The starting design is a nanobody modelled against a bacterial protein of the iron-containing redox enzyme family, or possibly one domain of it. All structures and binding effects here come from a computer model and its scoring of the interface, not from measurements.

Target sequence: MTRIELQYKLVLSRKGENMALTEVFMTADELAKMTPEEFVDQIRHECMKPGRGMHNHPFVTGLEAGTITIPQLQLFTEQFYLHISKMLPWIGAIYVRCPHEEVRTALVKNLAEECTGYETQTDAHPELLLQFAQALGSDTDAIKASEQRPAGRRVTDYFEFMGLCREWYVPLSAIGIGLESFVPETFTRMVAAFKDNYGMSDEDVIFWTMHILADQDHGDEGIEMVENYAITGEARKAVFDGTVETSRLFHDLWMIYEQA

Starting nanobody: EVQLQESGGGLVQAGGSLRLSCAASGSDISTKIAGWYRQAPGKQREVVAVIYVDSSTNYVDSVKGRFTISRDNAKNTVYLQMNSLKPEDTAVYYCNVRKLFNRGDEEWGKGTLVTVSS

Residues are numbered sequentially along each chain, not by an antibody scheme. The nanobody sits on a glutamate-rich, largely helical patch. In CDR2, Tyr52 rests against the target's His100, Asn228 and Tyr229 and hydrogen-bonds to the backbone of Asn228, while Asn58 bonds to the backbone of Tyr229 and touches Ile231. In CDR3, Leu100 meets the target's Glu102, Val103 and Tyr229. Its neighbour Phe101 lies against the target's Ala106, Glu221, Glu224 and Met225, with its backbone hydrogen-bonded to Glu224. Framework residues Gln44, Val47 and Asp61 reach the target's Thr35 and the stretch from Ile231 to Gly233.

Each mutant is built on, and compared with, the best design so far, called the incumbent.

What does Y52N do in CDR2? The mutant ranks far lower. The model can no longer place the nanobody with confidence, so there are no new contacts to inspect. Asparagine can form hydrogen bonds but lacks tyrosine's reach and broad ring, which suggests that covering the target's His100, Asn228 and Tyr229 helps anchor the complex.

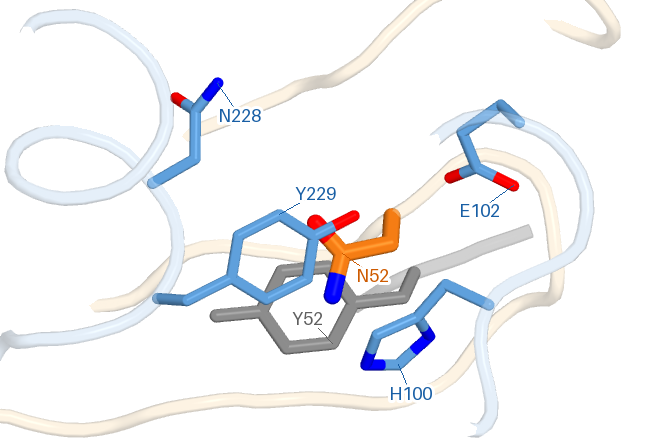
Y52N beside target His100, Glu102, Asn228 and Tyr229, with the old side chain gray, the new one orange and target residues blue. These views use one predicted model apiece and draw its polar contacts as dashes; a bond that most other predictions lack is treated as absent in the text.

What if a CDR3 mutation accompanies it, in Y52N+R98K? The predicted effect is strongly negative, and again no reliable binding position emerges. The nanobody's Arg98 only grazes the target's Asn228, and lysine preserves its charge. Since Y52N alone does similar damage, we learn little about Lys98.

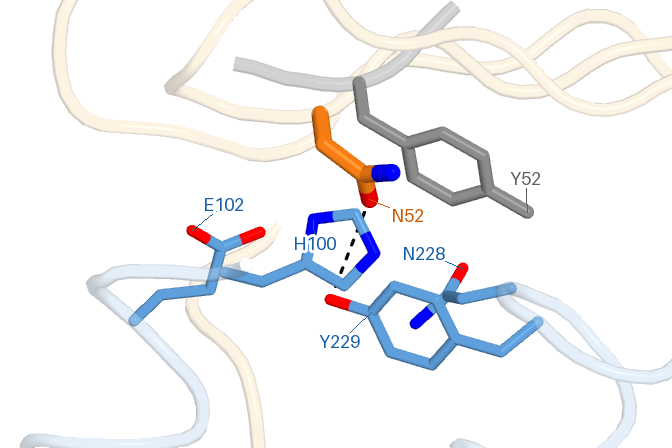
Y52N with target His100, Glu102, Asn228 and Tyr229.

How does Y59P+L100F, spanning CDR2 and CDR3, compare? It is expected to be a weaker binder. Tyr59 lightly brushes the target's Ile231 and Thr232, and proline brushes only Thr232. Phe100 keeps leucine's partners and adds the target's Glu224 and Met225, just as the nanobody's Phe101 stops nestling against them. The larger ring may be crowding its neighbour, though the proline could also be responsible. The nanobody's Val50 gains contact with target Ile231, but the starting design remains the incumbent.

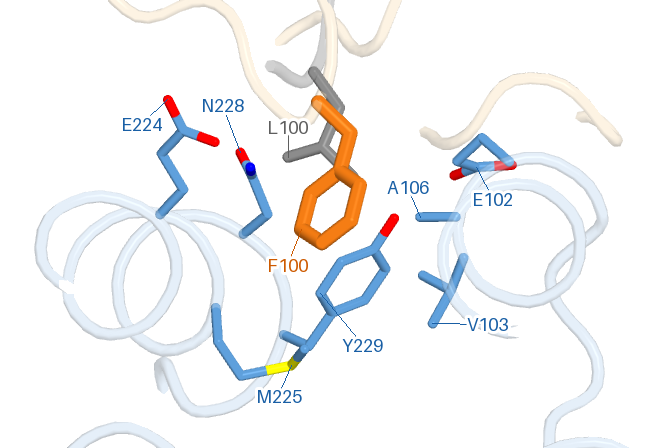
L100F among target Glu102, Val103, Glu224, Met225 and Tyr229.

And Y52L+N58Y+Y59L, all in CDR2? This is expected to reduce affinity sharply, and the docking becomes uncertain. Leucine offers neither ring nor hydroxyl at 52, and a bulky tyrosine replaces the small asparagine that bonds to the backbone of target Tyr229. Position 59 is peripheral and seems a less likely cause, but the effects cannot be separated.

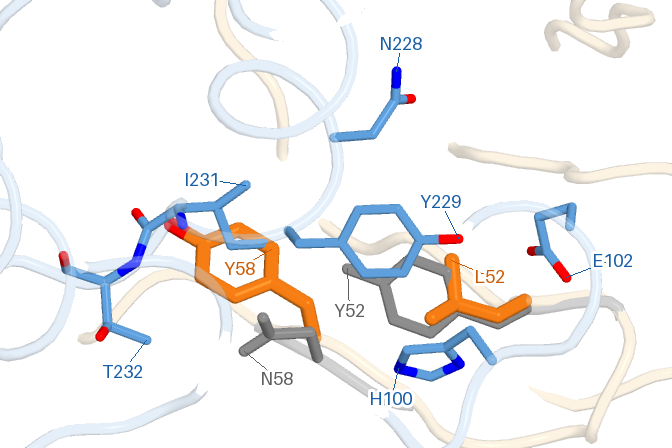
N58Y and Y52L overlaid on the incumbent's pose, near target His100, Asn228, Tyr229 and Ile231.

What about N102D, in CDR3? It ranks higher and becomes the incumbent. Neither asparagine nor aspartate holds a lasting contact with the target, so the contacts do not explain the gain. An effect on the loop's shape is conceivable, but only a guess.

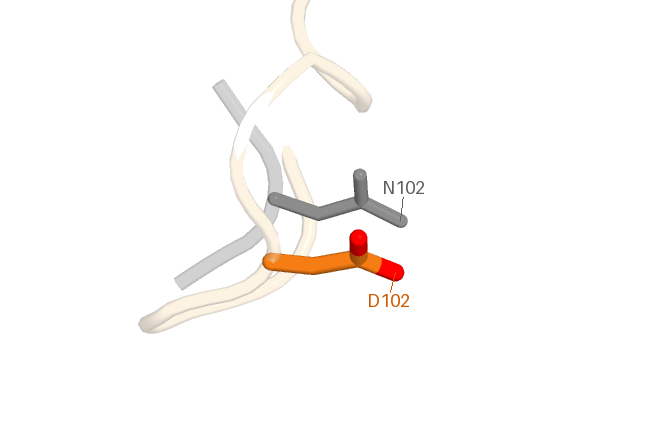
N102D, with no target residue close enough to be drawn.

Where does I33F+V53I+N58R leave us? It is far inferior by the score, with no dependable placement on the target. In the incumbent, Ile33 of CDR1 and Val53 of CDR2 both lean on the target's Glu102, and Asn58 touches its Ile231. All the replacements are larger, so crowding is plausible, although no single one can be blamed.

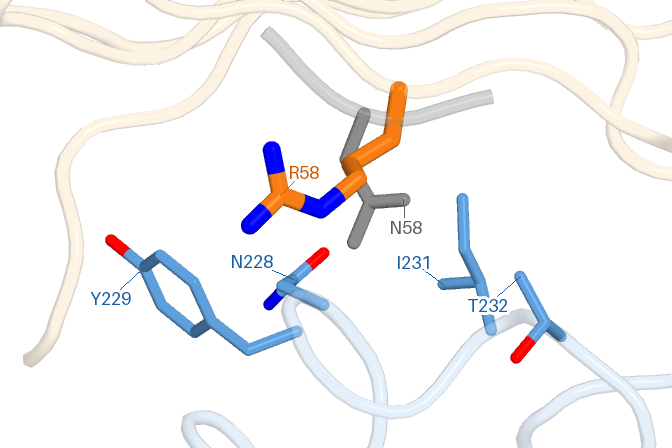
N58R near target Asn228, Tyr229, Ile231 and Thr232.

How does I33N+Y59H fare? The predicted effect is negative. Asn33 trades isoleucine's contact with target Glu102 for hydrogen bonds to Glu102 and Tyr229, while His59 stays as marginal as the tyrosine. Elsewhere, the nanobody's Val60 and Leu100 gain contact with target Ile231 and Asn228 respectively. However, its Tyr37 loses a hydrogen bond to target Glu227, and its Phe101 loses packing against Glu224. Polar groups must shed water to pair up, which may be why the new bonds do not bring a net gain.

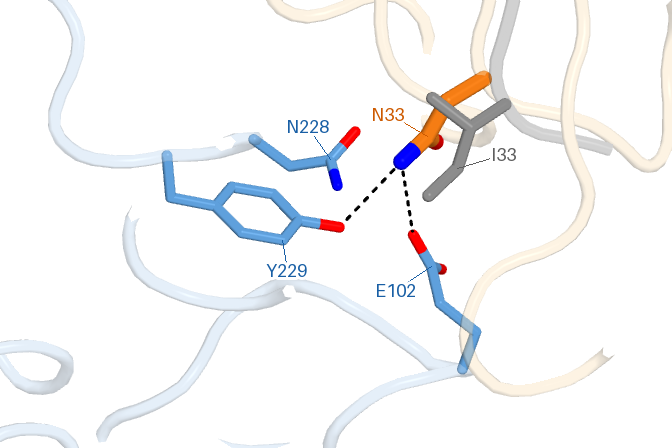
I33N with target Glu102, Asn228 and Tyr229.

What happens with V53P, in CDR2? The ranking is essentially unchanged, and the incumbent stays. Proline, compact and nonpolar like valine, still rests on the target's Glu102. The nanobody's Gln44 and Asp54 gain hydrogen bonds to target Glu38 and His100, and its Leu100 shifts from Val103 to Glu224. Meanwhile its Tyr37 loses the bond to target Glu227, and its Asp61 loosens from Thr232. These changes appear to cancel.

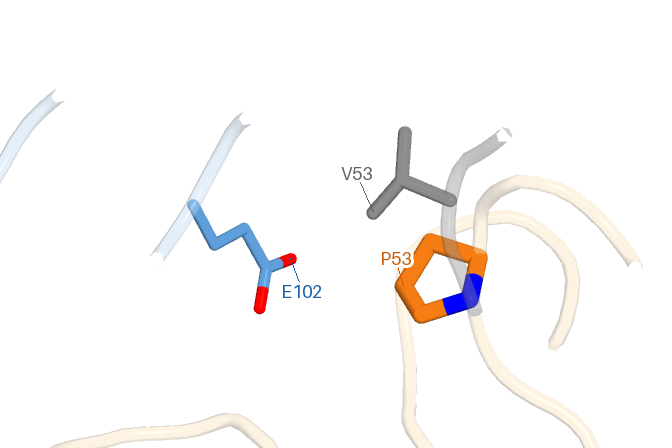
V53P beside target Glu102.

What do we get from D54N+R98K, in CDR2 and CDR3? The pair is expected to enhance affinity, and both mutations are carried forward. Asp54 hardly reaches the target's Pro99 and His100, whereas Asn54 hydrogen-bonds to the Pro99 backbone and to His100. That makes chemical sense, because an amide can donate to a backbone carbonyl and a charged carboxylate cannot. Lys98 exchanges the incumbent's salt bridge with target Glu227 for a hydrogen bond to Asn228. Here too, the nanobody's Tyr37 lets go of Glu227 and its Leu100 moves from Val103 to Glu224. Asn54 is an appealing explanation, but neither mutation is tested alone.

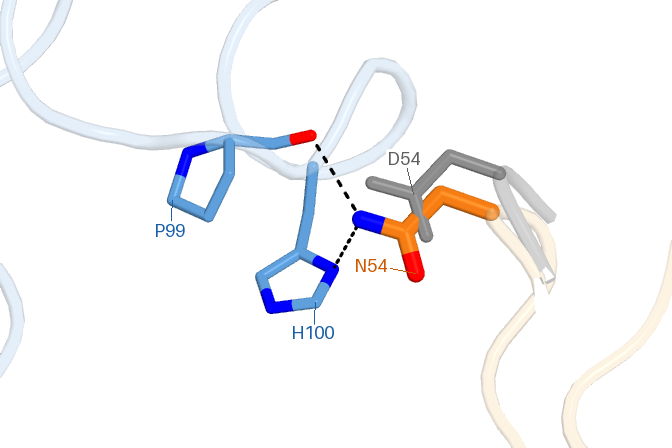
D54N with target Pro99 and His100.

How does the model judge N58P+L100W+F101I? It expects a much weaker binder and cannot settle on a pose. In CDR2, proline removes the amide at a position that bonds to the backbone of target Tyr229. In CDR3, tryptophan adds bulk where leucine fits among target Glu102, Glu224 and Tyr229, and isoleucine removes the ring lying over Ala106 and Met225. Any of these could account for the drop.

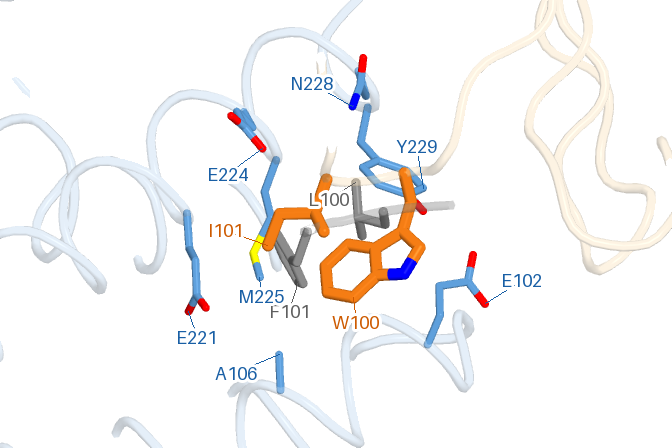
L100W and F101I among target Glu102, Ala106, Glu221, Glu224, Met225 and Tyr229.

What about L100R on its own? It ranks much lower. Arginine might seem suited to the target's Glu102 and Glu224, yet it makes no persistent contact at all. The nanobody's Phe101 picks up target Val103 and Tyr229 but loses its backbone bond to Glu224, while its Lys98 settles against Asn228. Despite the surrounding acids, this spot appears to favor a nonpolar side chain of leucine's size.

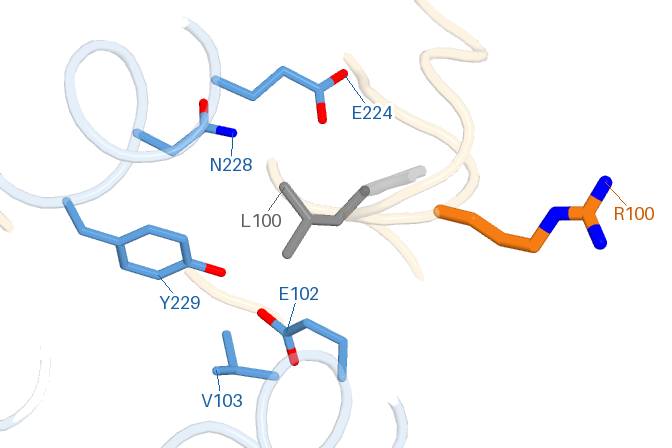
L100R near target Glu102, Val103, Glu224 and Tyr229.

What follows from I33W+N54I+N58R, across CDR1 and CDR2? The predicted effect is heavily negative, and the model finds no trustworthy complex. Isoleucine's side chain cannot reproduce the bonds from Asn54 to target Pro99 and His100. Tryptophan is far bulkier than Ile33, which just skims target Glu102 and Tyr229, and arginine is much longer than the Asn58 bonded to that tyrosine's backbone. Lost bonds and crowding may both contribute.

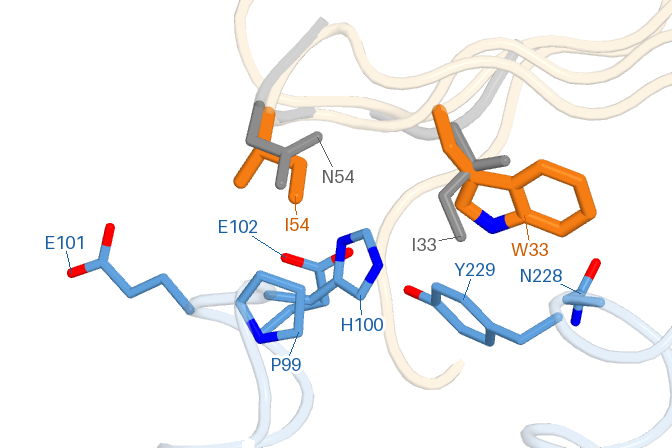
N54I and I33W overlaid on the incumbent's pose, near target Pro99, His100, Glu102 and Tyr229.

How does V50L+V53P+D105A compare? It is superior by the score, and the whole set joins the incumbent. In CDR2, Val50 only just reaches the target's Ile231, while the longer leucine fits against both Ile231 and Asn228. Pro53 keeps the contact with target Glu102. Position 105 in CDR3 has no stable target contact before or after, though alanine removes a negative charge from a nanobody facing an acidic patch.

Elsewhere, the nanobody's Lys98 gains a salt bridge to target Glu227, and its Leu100 returns from Glu224 to Val103. Its Glu106 also comes near target Glu227, a potentially repulsive pairing. V53P was neutral earlier, so better filling at 50 or the charge removal seems the likelier cause, but neither is isolated.

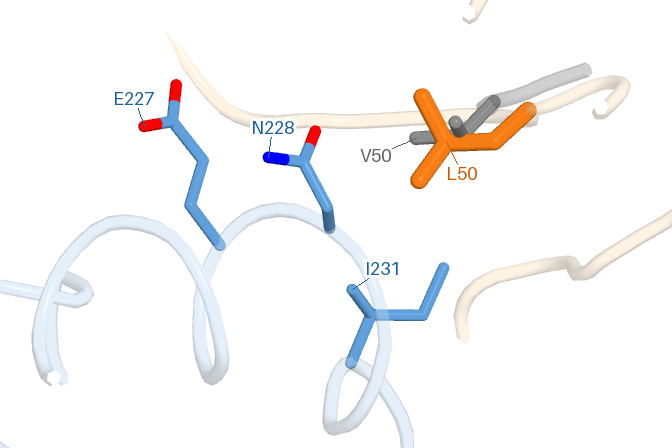
V50L with target Glu227, Asn228 and Ile231.

And I33H+Y52H, in CDR1 and CDR2? This mutant is expected to bind far more weakly. His52 keeps all of tyrosine's listed contacts, including the bond to the backbone of target Asn228. His33 touches and hydrogen-bonds to target Glu102, where Ile33 lay against Asn228. Around them, the nanobody's Pro53 loses contact with Glu102, and its Asn58 and Lys98 lose their bonds to target Tyr229 and Asn228. Either histidine may be unsettling its neighbours, and a smaller ring can touch the same residues without covering them as well.

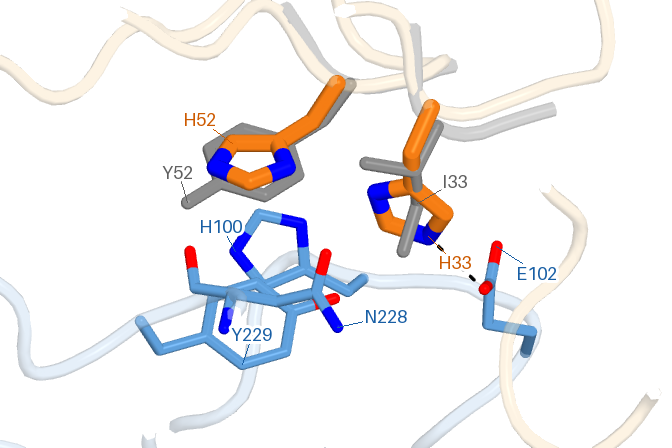
Y52H and I33H with target His100, Glu102, Asn228 and Tyr229.

The best design overall carries V50L+V53P+D54N+R98K+N102D+D105A. It ranks far higher than the start, and its interface is predicted with confidence.

Final nanobody: EVQLQESGGGLVQAGGSLRLSCAASGSDISTKIAGWYRQAPGKQREVVALIYPNSSTNYVDSVKGRFTISRDNAKNTVYLQMNSLKPEDTAVYYCNVKKLFDRGAEEWGKGTLVTVSS

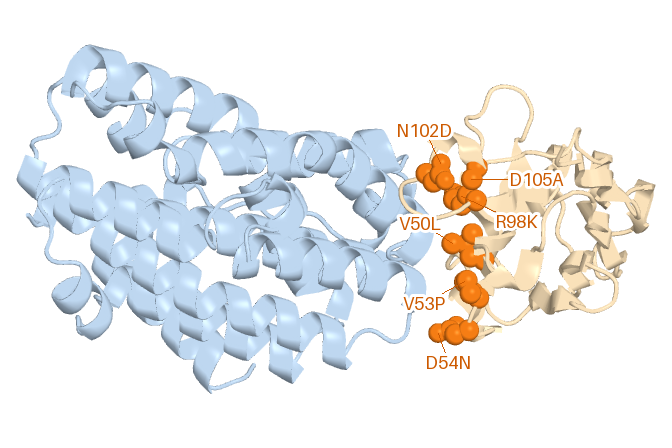
The final complex, with the target pale blue, the nanobody pale orange and side chains that differ from the start as orange spheres.

So what does this target want from a binder? The predictions favor a core of Tyr52 over the target's His100, Asn228 and Tyr229, with Leu100 and Phe101 against the neighbouring helices. The case for Tyr52 and Leu100 is firmest, since changing either alone is very costly. Phe101, Asn58 and Ile33 also seem worth keeping, though they are only ever changed alongside other residues.

Around that core, the preferred design has leucine at 50 reaching target Ile231, a compact valine or proline at 53, and a neutral amide at 54 for target Pro99 and His100. Its Lys98 and Arg103 form salt bridges with target Glu227 and Glu224. Aspartate at 102 is favored for reasons the contacts do not reveal, and alanine at 105 arrives as part of a favorable set.

The predictions argue against shrinking Tyr52, putting charge or extra bulk at 100, and enlarging 33 or 58. Above all, they warn against accepting a new hydrogen bond or contact as progress before checking what its neighbours give up.